# A nanobody against a TIGR02265 family protein

The target is a TIGR02265 family protein from Archangiaceae, and its sequence here may represent a single domain. The site is largely helical, with a hydrophobic patch beside a polar rim.

Target sequence: MPSTNVIPTPPGGVEADYERRIQMTTPEDTARGLFFNGVLSAVVSLGGDAALKQCHSQLNDKRFEKRFTDFASYPVADFLRLALAATRVLSPKLGGSELTQQRLGGQATHDFLSSMAGRTLLLLSGDSPKRLVGNLASGYRSAVSYGERIVSMQGDHAARVVMKRDFMLPLYNEGVLKALLESVHAKDAQVRAKPLGQLDCEYELSWS

Starting nanobody: EVQLVESGGGLVQAGGSLRLSCVASGIDISGDIMAWYRQPPGNERDWVATILNDQTAYADSVKGRFTVSRDNAKNTLYLQMNSLEPEDTATYYCWDMYNDIWGQGTLVTVSS

Computed backbone of the complex, before any changes:
């Protein structure tokens, strides 16, 4: 039954949604290795070494047992498989698959922000949520080969971000965007996803 | 084929000015996040300045004295350095964040 307005949620919830999204990718849809490394690090942060070993076992793919090259490009289908495995392993510990999306996105973002690339992005933003949000489209252009991000500022303390043909789940992106806002010290940061289609979603961001 | 090449370094007296250039070939740097770093002798690389489109940010130690800019038609990043001090002595590197490419560096020596 539909739980996201006019577009039906597939049976099986989050896991089925990952499976469907994987099937919608093409070989030209890629993400940088730094995002793979962020999720692998987040699995350890949220579930320890045991959780990472469980992810390795479920993936059965030795590429995930080593650090990816940060700025090389890899199929986003493989990134989605990693996120799906992490969800399966972490959900019992984190209170379900939906909360796991938010926690995974948030933690992976915190870990990315400790890299040279993440620190440089933070320095450019100068502790300004408005500046950080205004730079999102450019940041995504460097990070993934797919989709489109359109940012509309709603004054100095809010923004509307539309992501088109984006393969990550809306709740994962809520975690990402909230962690980014918090990294520049936004007070009372809130992110609310409003799905527009199967791969299209609007995010309403606000902070004090 | 893809490279960043810095130039414009040299010996200058304190209070002087230099303009560094970073010419990109094999890639188009317009719209990229670009940065200048410097490595003082015997030390780690320190961030100096970053540019994305019209937005710039500077390390506190250079704010007001250094200006980063770019000329997209020439595929070139610049660092204008004014009121130079001996503490600015370092090898200066440009960096393209999106492509993770560093130049070879250009040495700036500021004498007292």
């Amino acid at each position: 039954m539909p739980s996201t307005n006019v577009i039906p949620t597939p049976p099986g919830g989050v896991e089925a949604d990952y499976e469907r999204r994987i099937q919608m990718t093409t070989p030209e849809d890629t993400a940088r290795g730094l995002f793979f490394n962020g999720v692998l690090s987040a699995v350890v942060s949220l579930g320890g070494d045991a959780a990472l070993k469980q992810c390795h076992s479920q993936l059965n793919d030795k590429r995930f047992e080593k650090r990816f090259t940060d700025f090389a490009s890899y199929p986003v289908a493989d990134f989605l498989r990693l996120a799906l495995a992490a969800t399966r392993v972490l959900s019992p510990k984190l209170g379900g698959s939906e909360l796991t999306q938010q926690r995974l996105g948030g933690q992976a973002t915190h870990d990315f922000l400790s890299s040279m690339a993440g620190r440089t992005l933070l320095l450019l933003s100068g502790d300004s949520p408005k500046r950080l949000v205004g730079n999102l489209a450019s940041g995504y252009r460097s990070a993934v080969s797919y989709g489109e991000r359109i940012v509309s500022m709603q004054g100095d303390h809010a923004a509307r971000v539309v992501m088109k043909r984006d393969f990550m789940l809306p709740l994962y992106n809520e975690g990402v965007l909230k962690a980014l806002l918090e990294s520049v010290h936004a007070k009372d940061a809130q992110v609310r996803a409003k799905p527009l289609g199967q791969l299209d979603c609007e995010y309403e961001l606000s902070w004090s | 084929e893809v490279q960043l090449v810095e130039s414009g370094g040299g010996l200058v007296q304190a209070g002087g000015s230099l303009r560094l250039s970073c010419v990109a070939s094999g890639i188009d740097i317009s719209g990229d996040i670009m940065a200048w770093y410097r490595q003082p002798p015997g030390n780690e690389r320190d961030w100096v300045a970053t540019i994305l489109n019209d937005q710039t940010a500077y390390a506190d130690s250079v704010k007001g004295r250094f200006t980063v800019s770019r000329d997209n038609a020439k595929n070139t990043l610049y660092l204008q350095m004014n009121s130079l001090e001996p503490e600015d002595t370092a090898t200066y590197y440009c960096w393209d964040m999106y492509n993770d490419i560093w130049g070879q560096g250009t040495l700036v020596t500021v004498s007292s």

Residues are numbered sequentially along each chain, with no antibody numbering scheme. The target's patch comprises Met116, Ala117, Thr120, Leu121, Leu123 and Leu124. Its rim includes Arg131, Asn135, Ser138, Gly139, Arg141 and Ser142, joined by Arg32 from a strand.

Every structure and every change in binding described here is computed, not measured. Each variant is made from, and compared with, the current lead, which is initially the starting nanobody.

## Q55N

Q55N lowers predicted binding. The binder's Gln55, in CDR2, hydrogen-bonds to target Asn135. Asparagine offers the same amide on a chain one methylene shorter, so it may fall short, although the variant cannot be placed reliably enough to tell. Gln55 stays.

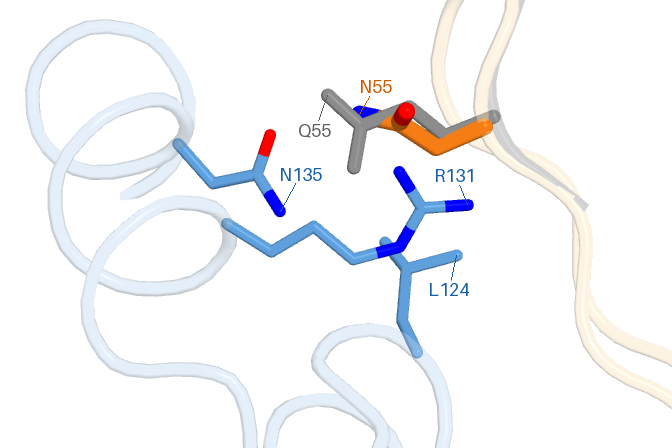
Q55N laid onto the earlier pose near target Leu124, Arg131 and Asn135, with the old side chain gray, the new one orange and target residues blue. The close-ups each come from a single predicted structure, whose polar contacts are dashed; the discussion ignores those that don't recur across predictions.

## L52N

With L52N, modelled binding improves greatly. The binder's Leu52, in CDR2, rests against target Leu124, Asn135 and Ser138. Asparagine, similar in size, keeps the Leu124 contact and hydrogen-bonds to Asn135 and Ser138. An amide probably suits this boundary between patch and rim because it satisfies polar groups that leucine merely covers. This variant becomes the current lead.

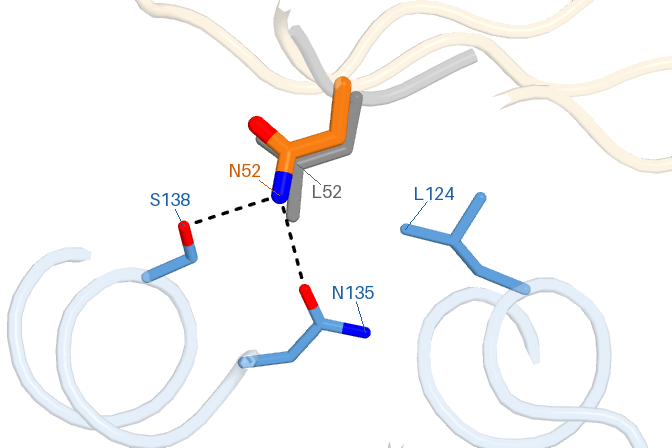
L52N beside target Leu124, Asn135 and Ser138.

## N52L, M97W, Y98L and D100F

The combination of N52L, M97W, Y98L and D100F severely impairs predicted binding. Restoring leucine at binder position 52 removes the hydrogen bonds to target Asn135 and Ser138. In CDR3, Trp97 gains a hydrogen bond to the target's Ala117 backbone, Leu98 still touches target Arg141 and Ser142, and Phe100 reaches target Arg32. The reversion is a likely contributor, given the effect of L52N alone, but the CDR3 mutations cannot be judged separately. None is kept.

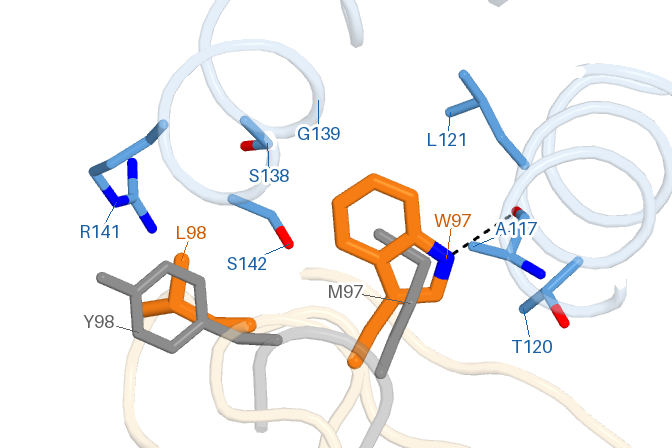
M97W and Y98L among target Ala117, Thr120, Arg141 and Ser142.

## Y98Q

Checked in silico, Y98Q looks like a major downgrade. The binder's Tyr98 lies against target Arg141 and Ser142, with its backbone hydrogen-bonded to target Arg32. Glutamine retains these contacts except for Arg141, and binder Met97 also loses target Leu121. A new hydrogen bond from framework Tyr37 to target Thr120 does not compensate, which suggests that packing against the arginine matters. Tyr98 stays.

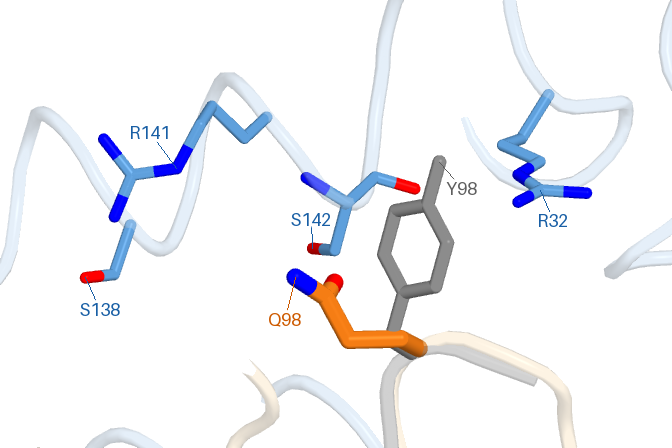
Y98Q with target Arg32, Ser138, Arg141 and Ser142.

## T50L, M97L, Y98Q and D100Y

If T50L, M97L, Y98Q and D100Y are introduced together, the prediction is a large impairment. The binder's Leu50 adds contact with target Leu123, and its Tyr100 with target Ala117. However, binder Leu97 and Ala57 lose target Leu121 and Leu124, respectively. Binder Gln98 again gives up target Arg141, despite bonding to the backbone of nearby Ser138 and Ser142. Y98Q may explain much of the decline, since it is costly alone. The current lead stands.

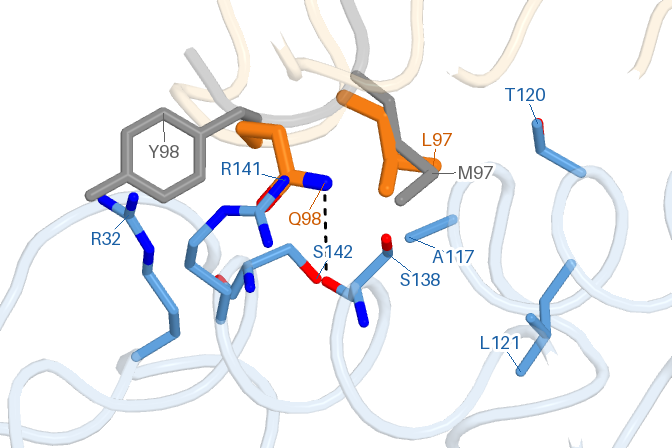
Y98Q and M97L near target Ala117, Leu121, Ser138 and Arg141.

## T50I

T50I raises computed binding. The binder's Thr50, in CDR2, touches target Thr120 and Leu124, and isoleucine extends that contact to Leu123. Both side chains are β-branched, but isoleucine replaces the hydroxyl with a larger hydrocarbon group, plausibly a better match for the target's leucines. T50I joins L52N in the current lead.

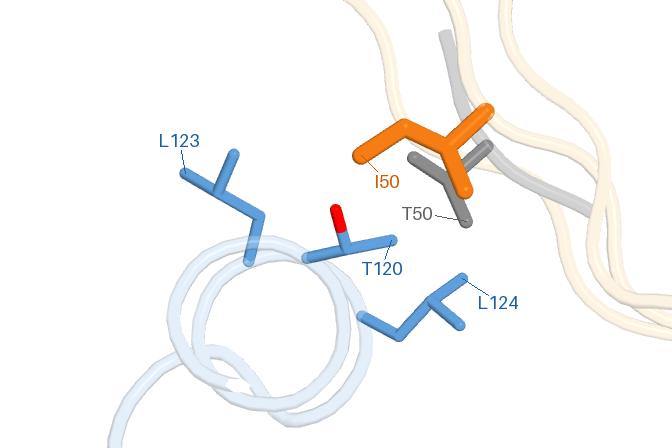
T50I against target Thr120, Leu123 and Leu124.

## T56E

With T56E, predicted binding holds about steady. The binder's Thr56 only grazes target Leu124. Glu56 hydrogen-bonds through its backbone to target Arg131, which binder Gln55 now also touches. The carboxylate finds no salt bridge, perhaps explaining why the added charge brings no clear benefit. Thr56 is retained.

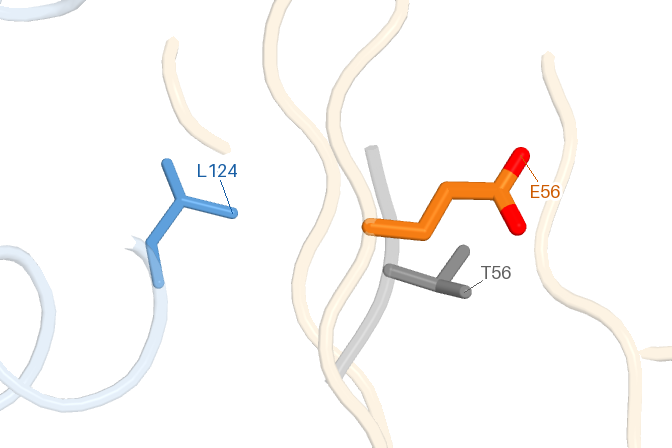
T56E near target Leu124.

## D32H, I50T, Y98H and D100F

Together, D32H, I50T, Y98H and D100F strongly impair modelled binding. In CDR1, replacing Asp32 removes a salt bridge to target Arg141. Binder Thr50 loses target Thr120 and Leu123, while binder His98 keeps target Arg32 and Arg141 but loses Ser138 and Ser142. Broader packing by the binder's Phe100 does not rescue the variant. The missing charge pair and the reversal of T50I are reasonable suspects, though neither is isolated here. The current lead is unchanged.

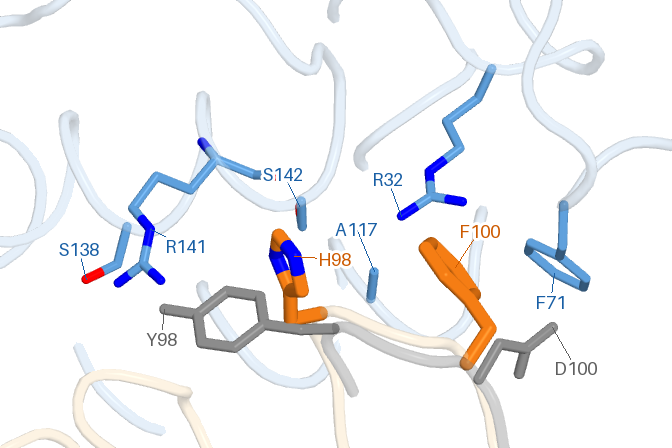
Y98H and D100F with target Arg32, Phe71, Ser138 and Arg141.

## W95M

By computation, W95M looks like a steep downgrade. The binder's Trp95, in CDR3, covers target Met116 and Thr120, whereas the methionine variant yields no dependable bound arrangement. Methionine is also hydrophobic, so the patch probably needs the breadth and rigidity of the indole ring. Trp95 stays.

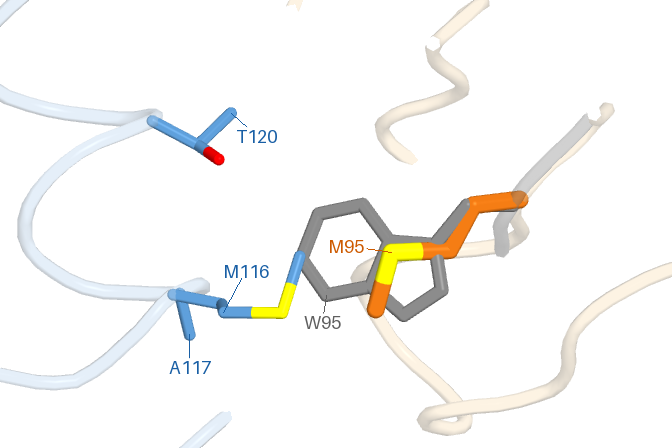
W95M laid onto the earlier pose, with target Met116, Ala117 and Thr120.

## D28T, I33L, N53G and Y98Q

If D28T, I33L, N53G and Y98Q are combined, binding is expected to fall sharply. Binder positions 28 and 53 make no persistent target contact before or after. Binder residue 33 moves from target Leu124 to Phe71, and binder Gln98 leaves the rim for the backbone of that same phenylalanine. The salt bridge to target Arg141 also disappears. This pattern suggests a shift of the whole nanobody, which cannot be assigned to any one mutation. The variant is dropped.

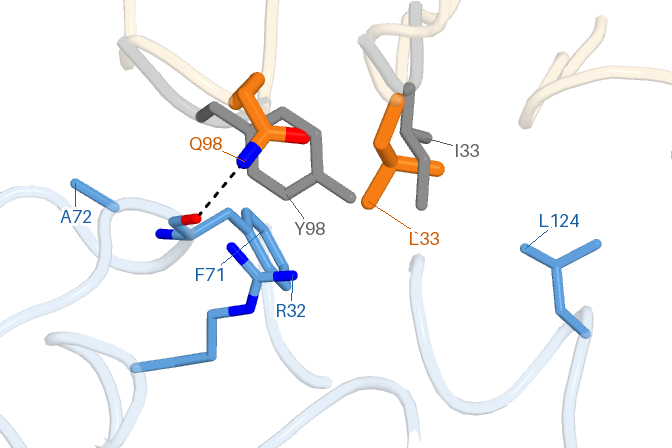
Y98Q and I33L, with the old binder laid onto the new pose, near target Arg32, Phe71, Ala72 and Leu124.

## G31E, I33L, Y98H and D100T

For G31E, I33L, Y98H and D100T together, predicted binding goes up. Where the binder's Gly31 only brushes target Arg141, Glu31 hydrogen-bonds to it through the backbone. Binder Leu33 stays on target Leu124. Binder His98 holds target Arg32 and Arg141 while releasing Ser138 and Ser142, and binder Thr100 lets go of target Phe71.

Elsewhere, binder Met97 trades target Thr120 for Ser138, and framework Tyr37 hydrogen-bonds to that threonine, as it also does in several poorer variants. These mixed changes do not clearly explain the gain, so the credit belongs to the set. All four mutations enter the current lead.

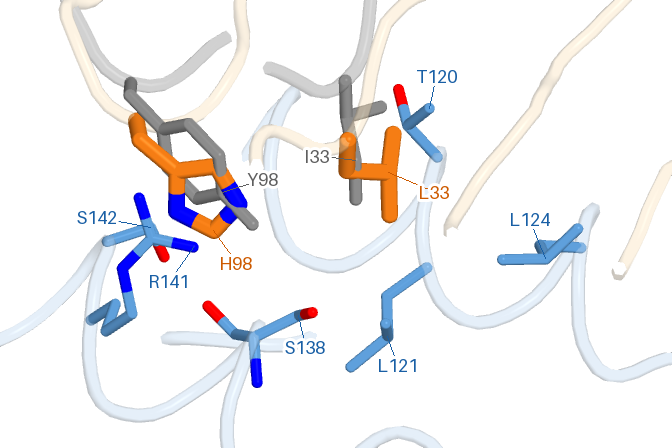
Y98H and I33L with target Leu124, Ser138, Arg141 and Ser142.

## H98Q

With H98Q, computed binding is essentially unchanged. Like histidine, the binder's Gln98 bonds through its backbone to target Arg32 and lies against Arg141, and it adds a hydrogen bond to the target's Ser138 backbone. Glutamine keeps the Arg141 contact in this background, which may be why it is tolerated here although Y98Q is costly in the earlier one. His98 stays.

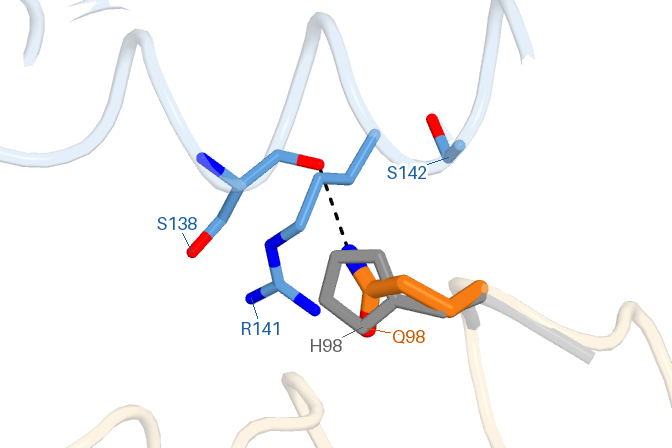
H98Q beside target Ser138, Arg141 and Ser142.

## T56G

T56G greatly impairs predicted binding. In the current lead, the backbone of Thr56 hydrogen-bonds to target Arg131, whereas Gly56 makes no lasting contact. Binder Met97 also loses target Ser138, although binder His98 gains a hydrogen bond to target Arg141. Since glutamate is tolerated at position 56, the likely problem is that glycine's flexibility loosens CDR2. Thr56 stays.

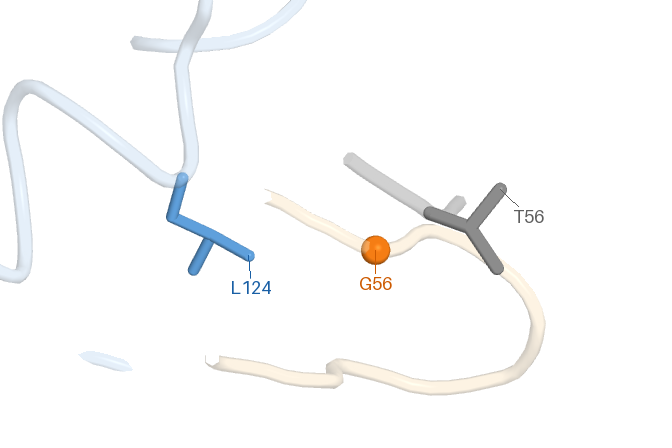
T56G near target Leu124.

## L33I, W95F, M97E and T100S

Modelled together, L33I, W95F, M97E and T100S look like a severe downgrade. In the current lead, Leu33 touches target Leu124, Trp95 covers target Met116, Ala117 and Thr120, and Met97 spans target Ala117, Ser138 and Ser142. Binder Thr100 has no stable partner. The variant's placement is too uncertain to assign new contacts. A smaller ring at 95 or a partly buried charge at 97 could be responsible. None of the mutations is adopted.

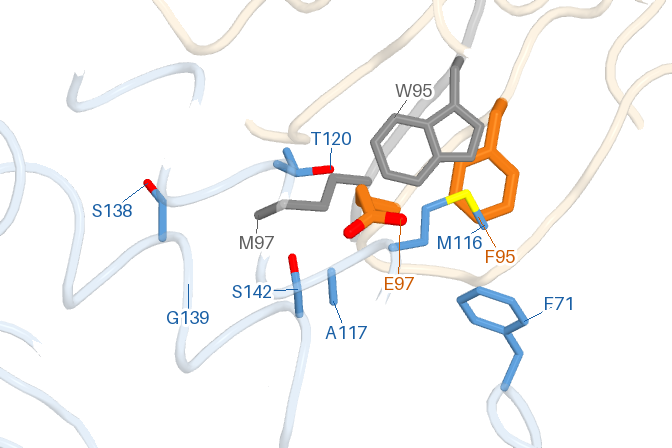
M97E and W95F with target Met116, Ala117, Thr120 and Ser138.

## Q55Y

If Q55Y is introduced, the predicted verdict is much weaker binding. The binder's Gln55 hydrogen-bonds to target Asn135, and with tyrosine no trustworthy complex emerges. Both a shorter amide and a bulky phenol fare worse here, suggesting that glutamine's reach and bonding geometry matter together. Gln55 stays.

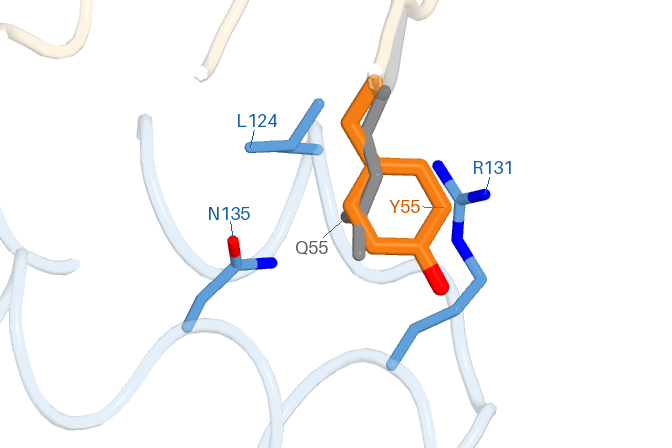
Q55Y laid onto the earlier pose near target Leu124, Arg131 and Asn135.

## The resulting nanobody

The best design overall carries G31E, I33L, T50I, L52N, Y98H and D100T. It is predicted to bind far better than the starting nanobody, and its interface is modelled with confidence.

Final sequence: EVQLVESGGGLVQAGGSLRLSCVASGIDISEDLMAWYRQPPGNERDWVAIINNDQTAYADSVKGRFTVSRDNAKNTLYLQMNSLEPEDTATYYCWDMHNTIWGQGTLVTVSS

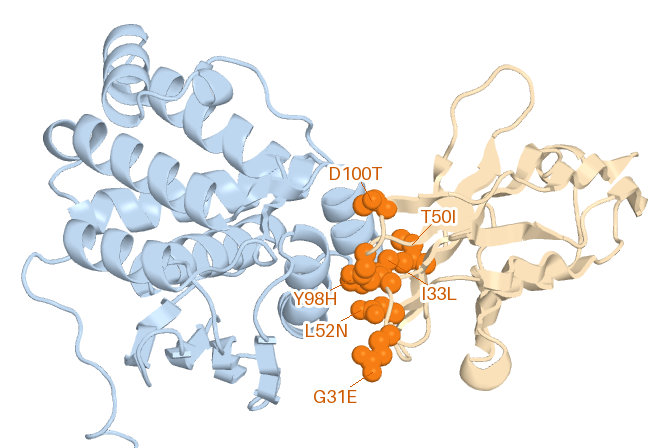
The whole final complex, with the target pale blue, the binder pale orange and side chains that differ from the start as orange spheres.

## What this target wants from a binder

Over the target's patch, the predictions favor broad or branched hydrophobic side chains: binder Trp95 on target Met116, Ala117 and Thr120, and binder Ile50 on target Thr120, Leu123 and Leu124. The binder's Leu33, Tyr37, Trp47, Ala57 and Trp102 complete this cover, and its Met97 bridges patch and rim.

At the rim, they favor well-placed polar groups: binder Asn52 bonded to target Asn135 and Ser138, and binder Gln55 bonded to the same asparagine. Target Arg141 appears best served by a salt bridge from binder Asp32 and a side chain at binder position 98 that stays against it. The mutations at 31, 33, 98 and 100 are supported only as a group.

The predictions disfavor leucine at binder position 52, asparagine or tyrosine at 55, glycine at 56 and a smaller side chain at 95. Extra hydrophobic bulk in CDR3 does not rescue variants that give up contacts at the polar rim.